The binder covers a surface made of a helical, largely acidic patch and the loops beside it, with phenylalanines and a proline exposed among the charges and a lysine at one edge. The target is endonuclease III from Halanaerobium, possibly one domain of it, and the binder is an antibody Fv. Structures and effects on binding alike are computed from models, and none has been measured.

Target sequence: MKVYPNGGVYILKIKLEKAKSIEIGALGQNDFAAGYYFYAGTAQRNLEARIKRHYSSEKKLHWHIDYLLTQAELESDFVFELPSEGECFLAQTLKDNGGSMPIAGFGASDCSCSSHLIYFSLSRGKTVVEELLNNKDLAAEFDSF

Starting design, VH then VL: VH: EVQLVESGGGLVQPKGSLKLSCAASGFTFSKHAMNWVRQAPGKGLEWVARIRSKQLFYVTYYADSVKDRFTISRDDSQSMLYLQMNNLKTEDTAMYYCVRESFDYWGQGTSVTVSS VL: DIQMTQSPASLSASVGETVTITCRASGNVYKPRAWFQQKQGKSPQLLVYNGYNLNDGVPSRFSGSGSGTQYSLKINSLQPEDFGSYYCQHQFQNQITFGGGTKLEIK

Here is the predicted structure of the unmutated complex.
């Protein structure tokens, strides 16, 4: 049974098996390629409740991520005990290591990142976060050592 | 070669103050969080404090045993880590180690003795 | 609060033997354990990070394993230089905690 810290930064690992066109609230209709989507978010309090909400199908659609999660599988989450600034740091790290940001403005209203949703192909995305965490220096920056 | 060299230890009376220093070299200091870890004579390791990198805004964390008495700080321009210790107690007697973020490099330590 | 117990506290073994040291937590903190060696009079040295990755220069006779609440450090074919103290480490709630230590002595 996983024990969550009280607050931190998280990455949601989301699988989209087949390409789809999805309406993302005010961002409108967007085309999503098949693959893995990683969403960077933060909750500096009540982190467990936040994560459980993302897994729940019984929620009012409010955030961009809510719309995507109605159409794609939330496979797992990664949690890091970082301050809120770590959210953009993790998003940029994924981009710098082969990800792309196909939907501008996704979940990124409060930071300099263009998007907090990072895409990888099905093959690459399956293990990319785990591979990054095996790098000693990157794992330390993710507070996962 | 990464090197961490602590200094500033010594003998001090209870309720006294002491400031420890750690000179770092051989890596980009500003990109790494840093820690202080201590070890009382004949005892195990105890983490004391951490200060995050410049990218994470130098956020600090403390063990409960030292909170509000100790202050960790850094000067990236000089590659220096500090530990200001106030209101010292006999249980603060230990070897104090400067430790890099991933705990992969440790200094040789500086000895602090708090005794009446 | 997550409690952590390292066992055994002390261990006597001969050169060539295989030993196992265990680090157990009262709950799954989602983070793997790191392992450290400290020889008498010296600073600790990192052996294993992220539960099973050997730090640079650590001999392959050392291995880390485990998941969830329990991790172990195994030392195959003990060598004279392996005697000393061993500590596990984890992090939770922005606190870093070391196990109580295991003193490994020559029999």
């Amino acid at each position: 049974m996983k024990v969550y810290p009280n607050g931190g930064v998280y990455i949601l690992k989301i699988k989209l098996e087949k390409a789809k066109s999805i309406e993302i609230g005010a961002l409108g209709q967007n085309d999503f390629a098949a693959g893995y989507y990683f969403y960077a978010g933060t909750a500096q309090r009540n982190l467990e409740a936040r994560i459980k909400r993302h897994y729940s199908s019984e929620k009012k659609l409010h955030w961009h991520i809510d719309y995507l999660l109605t159409q794609a599988e939330l496979e797992s989450d990664f949690v890091f005990e970082l301050p809120s600034e770590g959210e953009c740091f993790l998003a940029q790290t994924l981009k710098d290591n082969g990800g792309s940001m196909p939907i501008a403005g996704f979940g990124a209203s409060d930071c300099s990142c263009s998007s907090h949703l990072i895409y990888f192909s099905l093959s690459r995305g399956k293990t990319v976060v785990e591979e990054l965490l095996n790098n000693k220096d990157l794992a330390a920056e993710f507070d996962s050592f | 070669e990464v090197q961490l060299v602590e200094s500033g230890g010594g003998l001090v009376q209870p309720k006294g103050s002491l400031k420890l220093s750690c000179a770092a070299s051989g890596f980009t200091f500003s990109k790494h969080a840093m820690n202080w870890v201590r070890q009382a004579p004949g005892k195990g390791l105890e983490w004391v404090a951490r200060i995050r990198s410049k990218q994470l805004f130098y956020v600090t964390y403390y063990a409960d045993s030292v909170k509000d008495r100790f202050t960790i700080s850094r000067d990236d321009s000089q590659s220096m880590l500090y530990l200001q210790m106030n209101n010292l107690k006999t249980e603060d007697t230990a070897m104090y180690y400067c430790v890099r973020e991933s705990f992969d490099y440790w200094g040789q330590g500086t000895s602090v003795t708090v005794s009446s | 609060d997550i409690q952590m117990t390292q066992s055994p506290a002390s261990l006597s073994a001969s050169v060539g033997e295989t030993v196992t040291i265990t680090c157990r937590a009262s709950g799954n903190v989602y983070k793997p354990r790191a392992w450290f060696q400290q020889k008498q009079g010296k600073s600790p040295q990192l052996l294993v990070y992220n539960g099973y990755n050997l730090n640079d220069g650590v001999p392959s006779r050392f291995s880390g394993s485990g998941s969830g609440t329990q991790y172990s450090l195994k030392i195959n074919s003990l060598q004279p230089e392996d005697f000393g103290s061993y500590y596990c480490q984890h992090q939770f709630q922005n606190q870093i905690t070391f196990g109580g230590g295991t003193k490994l002595e020559i029999k």

Residues are numbered sequentially along each chain. In the starting model, VH Arg52 forms a salt bridge with target Asp143 and VH Asp104 one with target Lys136, although target Asp137 places a like charge near Asp104. VL Lys31 pairs with target Glu81 and Asp143. VL Tyr30, Gln93 and Asn94 hydrogen-bond to Glu81, while VL Asn50, Asn53 and Asn55 reach target Leu133, Asn134 and Lys136. This is the first working design; each mutant below is compared with the working design of its moment.

For VH R50A/F57Y/V59R with VL N94V, predicted binding is much lower, and the working design is kept. In that design, VH Phe57 in CDR-H2 lies against target Glu85, Arg50 and Val59 make slight contact with Asp143 and Pro83, and the backbone of VL Asn94 in CDR-L3 hydrogen-bonds to Glu81. The mutant's modelled placement is too uncertain for its new contacts to be read. Losing the positive charge of Arg50 beside Asp143 may contribute, but the edits are not separated.

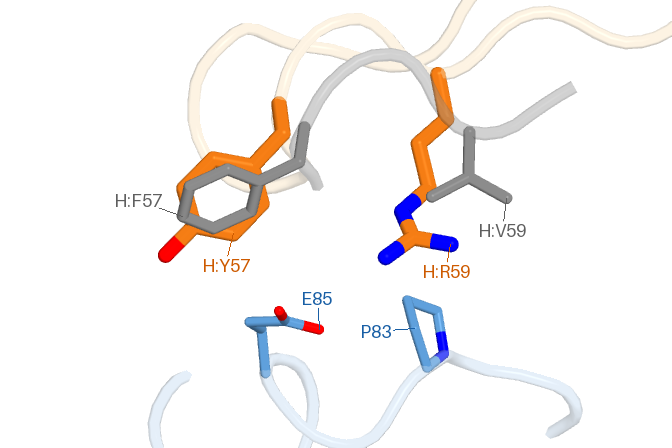
VH V59R and F57Y near target Pro83 and Glu85, with the old side chains in gray, the new ones in orange and the target's residues in blue. Dashes in these pictures mark polar contacts in a single prediction; the text counts only contacts that most of the models share.

Introduced into the binder, VH D104V with VL N50L gives a predicted affinity that is compromised, and the working design stays. VH Asp104 in CDR-H3 holds Lys136 through a salt bridge, and the side chain of VL Asn50 in CDR-L2 hydrogen-bonds to Asn134 and to the backbone of Leu133. Both replacements are nonpolar, so a plausible reason is that neither can restore these polar contacts. The mutant's own pose is not dependable enough to show what replaces them.

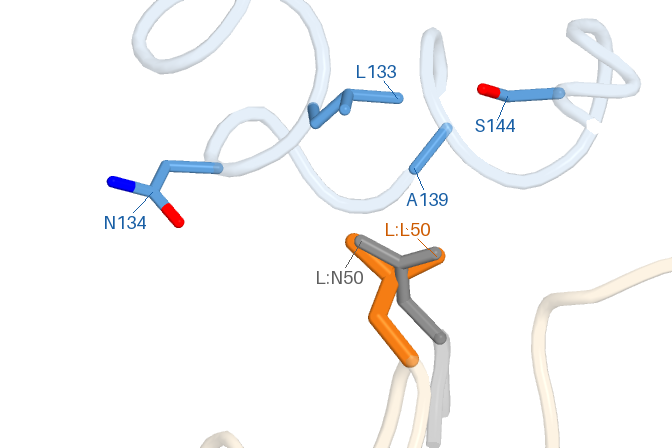
VL N50L near target Leu133, Asn134, Ala139 and Ser144.

VL N50D/N53Y is unfavorable for predicted binding, and the working design is unchanged. Both positions lie in CDR-L2, where Asn50 contacts Leu133 and Asn134 and Asn53 hydrogen-bonds to Asn134. The model gives no trustworthy interface for the mutant. Asp50 is polar but brings a negative charge to a largely acidic surface, which may be part of the cost; the share of the larger Tyr53 remains unknown.

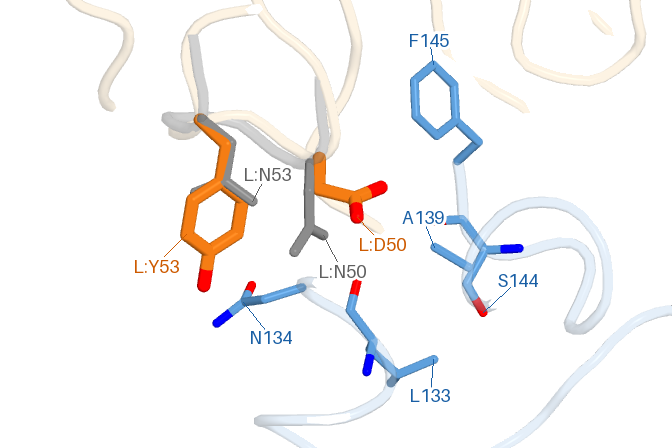
VL N50D and N53Y, laid onto the earlier design's pose, near target Leu133, Asn134, Ala139, Ser144 and Phe145.

The predicted binding change for VH D104M with VL N28M/V29W/Y30I is a large decrease, so nothing is carried forward. Asp104 again gives up its charge opposite Lys136. In CDR-L1, Asn28 and Val29 touch target Val3 only lightly, whereas Tyr30 lies against Pro5 and hydrogen-bonds to Glu81. Met104 and Ile30 cannot replace the salt bridge or the side-chain hydrogen bond, a likely part of the loss. The contacts of the mutant itself cannot be assigned with confidence.

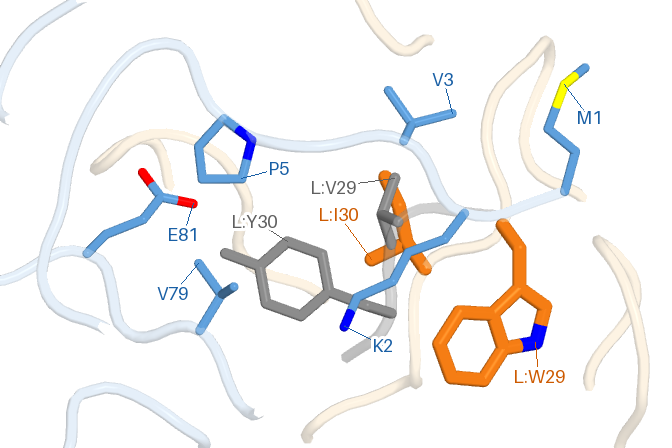
VL Y30I and V29W, laid onto the earlier design's pose, near target Met1, Lys2, Val3, Pro5, Val79 and Glu81.

For VH S102P with VL Y52H, predicted binding is higher, and this mutant becomes the working design. Ser102 in CDR-H3 sits against Phe145; Pro102 instead rests on Lys136 and Ala140. VL residue 52 in CDR-L2 grazes Asn134 before and after. Nearby, VH Glu101 no longer crowds the like charge of Glu141, while VL Asn53 loses its hydrogen bond to Asn134. Easing that repulsion may help, though the edits are not tested apart.

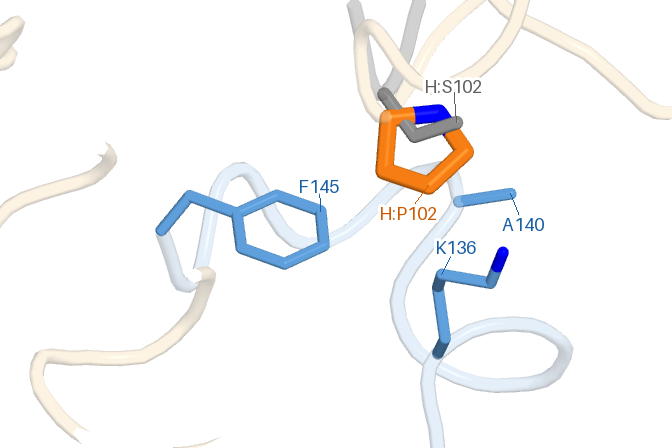
VH S102P near target Lys136, Ala140 and Phe145.

Introduced into the binder, VL Y30K/N53E gives a predicted affinity that is strongly compromised, and the working design is retained. Tyr30 contacts Lys2 and Pro5 and hydrogen-bonds to Glu81; Lys30 gives these up and lies against Phe145. Asn53 touches Asn134 only slightly, and Glu53 finds no steady partner. A new hydrogen bond from the VH Ala33 backbone to Glu141 does not offset the change. The lost polar contact at Glu81 is a possible reason, but Glu53 also adds negative charge.

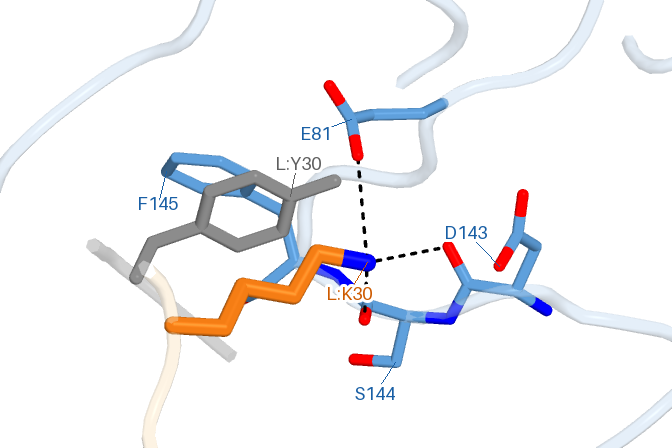
VL Y30K near target Glu81, Asp143, Ser144 and Phe145, with the old binder laid onto the new pose.

VH A33K/Q55F/V59I with VL Y30K is unfavorable for predicted binding, and the working design does not change. The contacts are mixed. VH Lys33 in CDR-H1 gains a salt bridge with Asp143 and a hydrogen bond to the backbone of Ala140, and Ile59 settles against Pro83. Yet Phe55 in CDR-H2 loses the contact Gln55 makes with Phe89, and VL Lys30 again loses the hydrogen bond to Glu81. These losses may outweigh the new charge pairing; the contacts cannot apportion the effect.

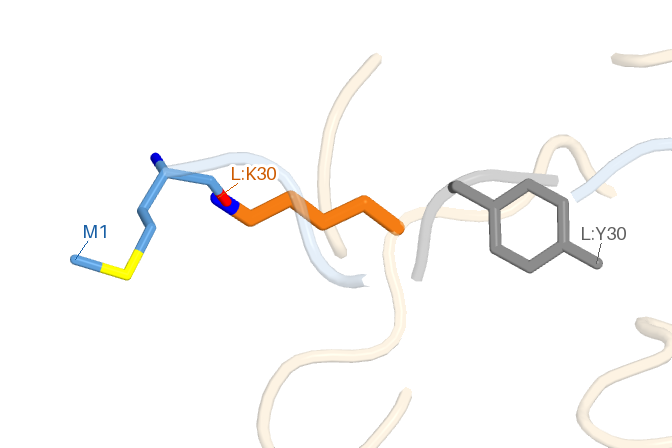
VL Y30K near target Met1, with the old binder laid onto the new pose.

The predicted binding change for VH K31R with VL N50H is close to none, and the edits are not carried forward. VH residue 31 in CDR-H1 lightly touches Ala140 and Glu141 as either Lys or Arg, which keeps the positive charge. VL Asn50, now hydrogen-bonded to Asn134, gives way to His50, whose side chain bonds to the backbone of Leu133 instead. One polar contact replacing another plausibly explains the small effect.

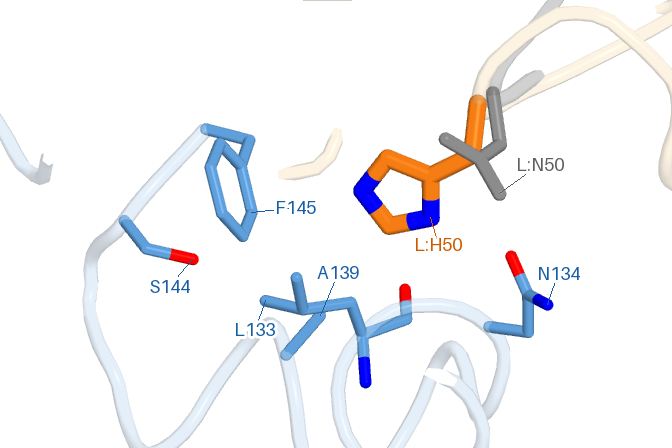
VL N50H near target Leu133, Asn134, Ala139, Ser144 and Phe145.

For VH F57A with VL N55D, predicted binding is higher, and the mutant is the new working design. In CDR-H2, the small Ala57 still rests against Glu85, as Phe57 does, and neighboring Val59 now makes firmer contact with Pro83. In CDR-L2, Asn55 hydrogen-bonds to Lys136, whereas Asp55 forms a salt bridge with it. The opposite charges offer a natural explanation, although the pair of edits is not separated.

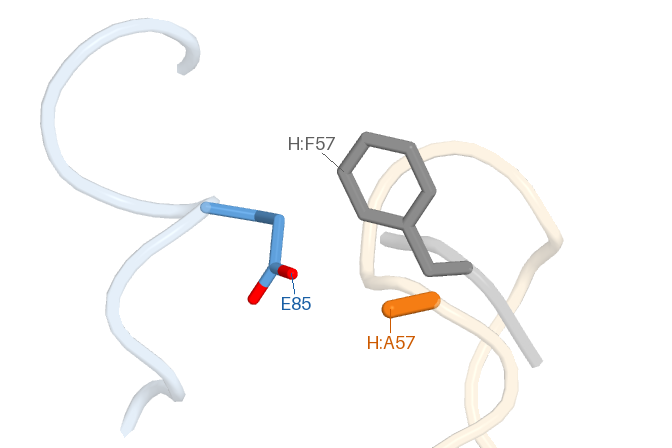
VH F57A near target Glu85.

Introduced into the binder, VH R52Y/S53A/D104G with VL F92W gives a predicted affinity that is compromised, and the working design is kept. Tyr52 rests on Leu82 and Pro83 but loses Arg52's salt bridge with Asp143 and its hydrogen bond to the backbone of Glu81. Gly104 only grazes Lys136, without the salt bridge of Asp104. Residue 53 has no steady contact as Ser or Ala, and VL Trp92 in CDR-L3 covers the same Val3, Tyr4 and Pro5 as Phe92. The missing charge pairs are the likeliest reason.

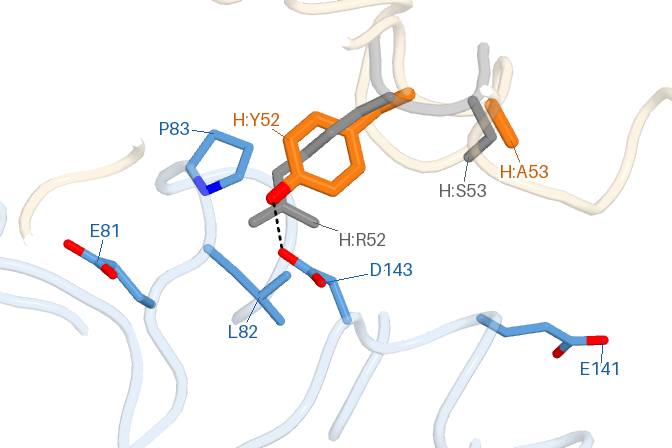
VH R52Y and S53A near target Glu81, Leu82, Pro83, Glu141 and Asp143.

VH A33S/E101G with VL Q91K/Q93R is favorable for predicted binding, and these edits join the working design. VH Ser33 hydrogen-bonds to Glu141 through both backbone and side chain, and Gly101 removes a negative charge near that residue. In CDR-L3, VL Lys91 gains a salt bridge with Asp143, while Arg93 keeps the backbone hydrogen bond to Glu81 but loses contact with Pro5 and Asn6. The whole pose shifts, bringing Arg50 to the backbone of Ala140 and Ser53 to Glu141. Better charge matching to an acidic surface is a reasonable inference for the group, not for any single edit.

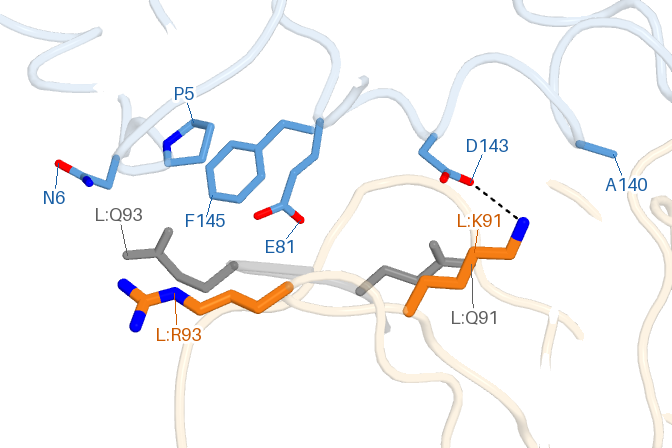
VL Q93R and Q91K near target Pro5, Asn6, Glu81, Ala140, Asp143 and Phe145.

The predicted binding change for VH K31L/L56F with VL P32A/K91N is a large decrease, so the working design stands. Lys91 provides the salt bridge with Asp143, which neutral Asn91 cannot form. VH Leu56 in CDR-H2 lies among Leu82, Pro83 and Phe89; Lys31 and VL Pro32 make only light contact with Glu141 and Ser144. Loss of the charge at position 91 may matter, but without a settled pose for the mutant, the effect of the bulkier Phe56 stays unresolved.

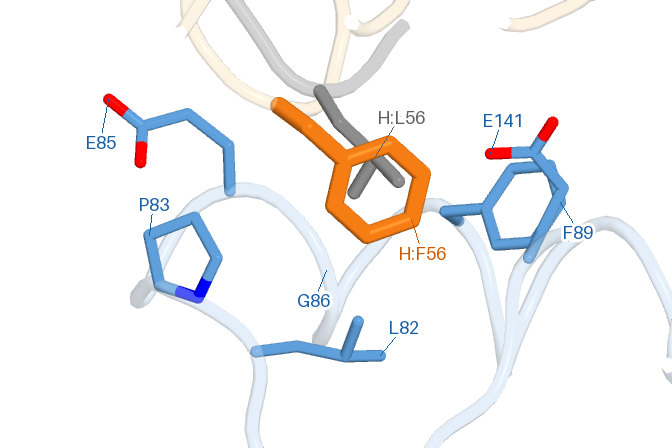
VH L56F near target Leu82, Pro83, Glu85, Gly86, Phe89 and Glu141.

For VH K31S/S53I/Q55P with VL Y30S, predicted binding is higher, and the mutant becomes the working design. Ile53 trades Ser53's hydrogen bond to Glu141 for contact with Phe89 and Glu141, and Pro55 stays against Phe89 as Gln55 does. VL Ser30 keeps the hydrogen bond to Glu81 with a much smaller side chain. VH Ser31 still only brushes Glu141. Arg52 turns from Glu81 and Pro83 to form a salt bridge with Glu141. Nonpolar contact at Phe89 plus this charge pairing may account for the gain, with no edit isolated.

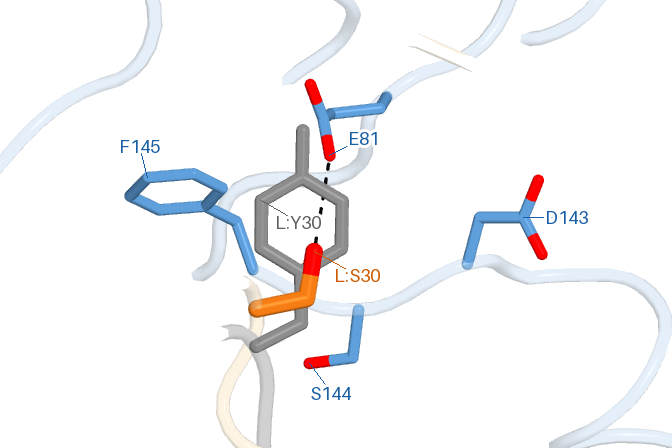
VL Y30S near target Glu81, Asp143, Ser144 and Phe145.

Introduced into the binder, VH R50K/I53L gives a predicted affinity that is essentially conserved, and the working design remains as it is. Lys50 keeps the salt bridge with Asp143 but loses Arg50's hydrogen bond to the backbone of Ala140. Leu53 keeps contact with Glu141 but not Phe89. Arg52 returns to Glu81 and Pro83, leaving Glu141. Preserved positive charge at position 50 and nonpolar character at position 53 fit the small net effect.

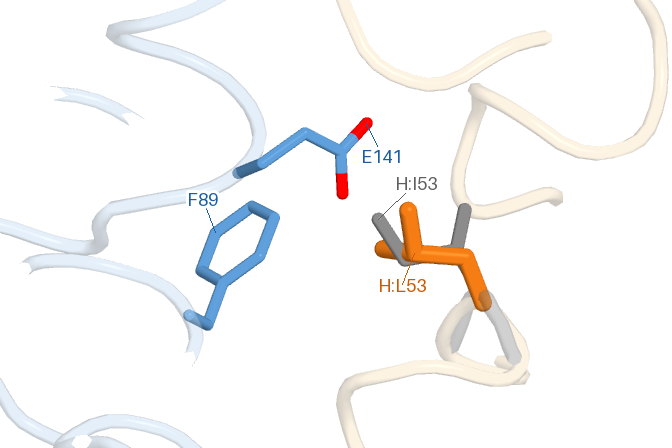
VH I53L near target Phe89 and Glu141.

VH R50M/L56M/D104W with VL Y49Q is strongly unfavorable for predicted binding, and it is not carried forward. Met50 has no steady contact in place of the salt bridge with Asp143. Trp104 still covers Lys136 but cannot pair with its charge, and VL Gln49, a framework position, touches that lysine less than Tyr49 does. Met56 actually spreads over Leu82, Pro83, Gly86 and Phe89. Arg52 also loses Glu141. The lost charge pairs probably outweigh the added nonpolar contact.

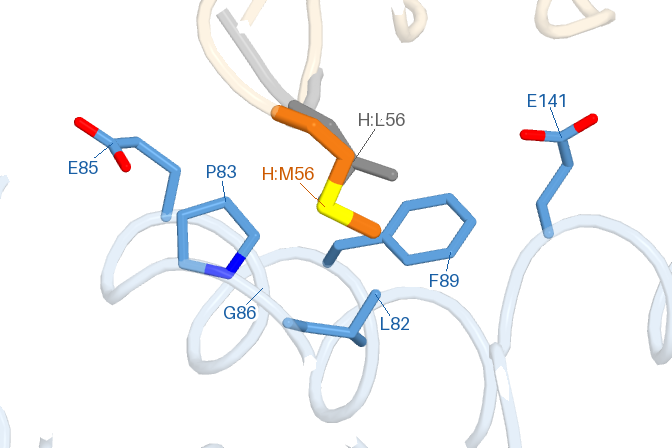
VH L56M near target Leu82, Pro83, Glu85, Gly86, Phe89 and Glu141.

The best design overall is therefore the mutant that brings in VH K31S/S53I/Q55P and VL Y30S, on top of the edits kept before it. It is predicted to bind far better than the starting design, and its modelled interface is confident.

Final design, VH then VL: VH: EVQLVESGGGLVQPKGSLKLSCAASGFTFSSHSMNWVRQAPGKGLEWVARIRIKPLAYVTYYADSVKDRFTISRDDSQSMLYLQMNNLKTEDTAMYYCVRGPFDYWGQGTSVTVSS VL: DIQMTQSPASLSASVGETVTITCRASGNVSKPRAWFQQKQGKSPQLLVYNGHNLDDGVPSRFSGSGSGTQYSLKINSLQPEDFGSYYCQHKFRNQITFGGGTKLEIK

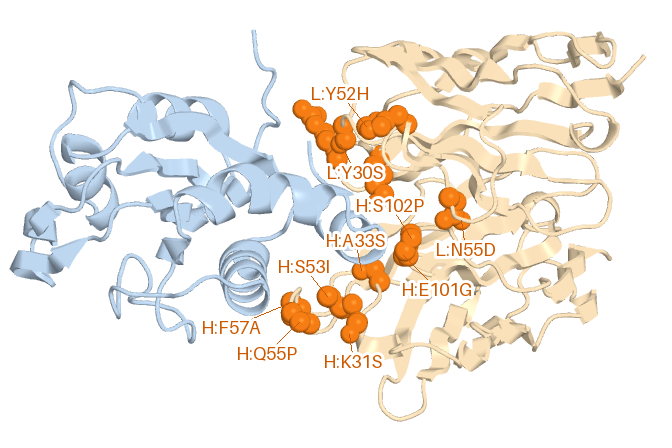
The whole final complex, with the target in pale blue, the binder in pale orange and the side chains that differ from the start as orange spheres.

The predictions favor a binder that answers this acidic surface with well-placed positive charge. VH position 50 wants Arg or Lys facing Asp143; Ala and Met appear only in much weaker mutants. Arg52 serves Asp143 and Glu141, and VL Lys91 adds another partner for Asp143. Positive charge is not enough by itself, however: VL Y30K sits in weaker mutants both times, whereas Ser30 keeps the hydrogen bond to Glu81 in the best design.

Lys136 calls for the opposite charge. VH Asp104 and VL Asp55 both pair with it, and every replacement of Asp104, whether Val, Met, Gly or Trp, falls in a weaker mutant, always alongside other edits. Near Glu141, a small polar Ser33 suits VH, and removing Glu101 accompanies a gain.

Around Leu82, Pro83 and Phe89, the predictions favor compact nonpolar side chains in CDR-H2: Ile or Leu at 53, Pro at 55, Leu at 56 and Val at 59. Ala57 suffices beside Glu85, and Pro102 in CDR-H3 suits Lys136 and Ala140. At VL position 50, Asn and His are both tolerated, while Leu and Asp occur in weaker mutants.

What to avoid, then, is neutralizing the charged anchors, adding negative charge away from Lys136, or trading a polar contact for bulk. Because nearly all these edits are tested in groups, the lessons for single positions remain provisional.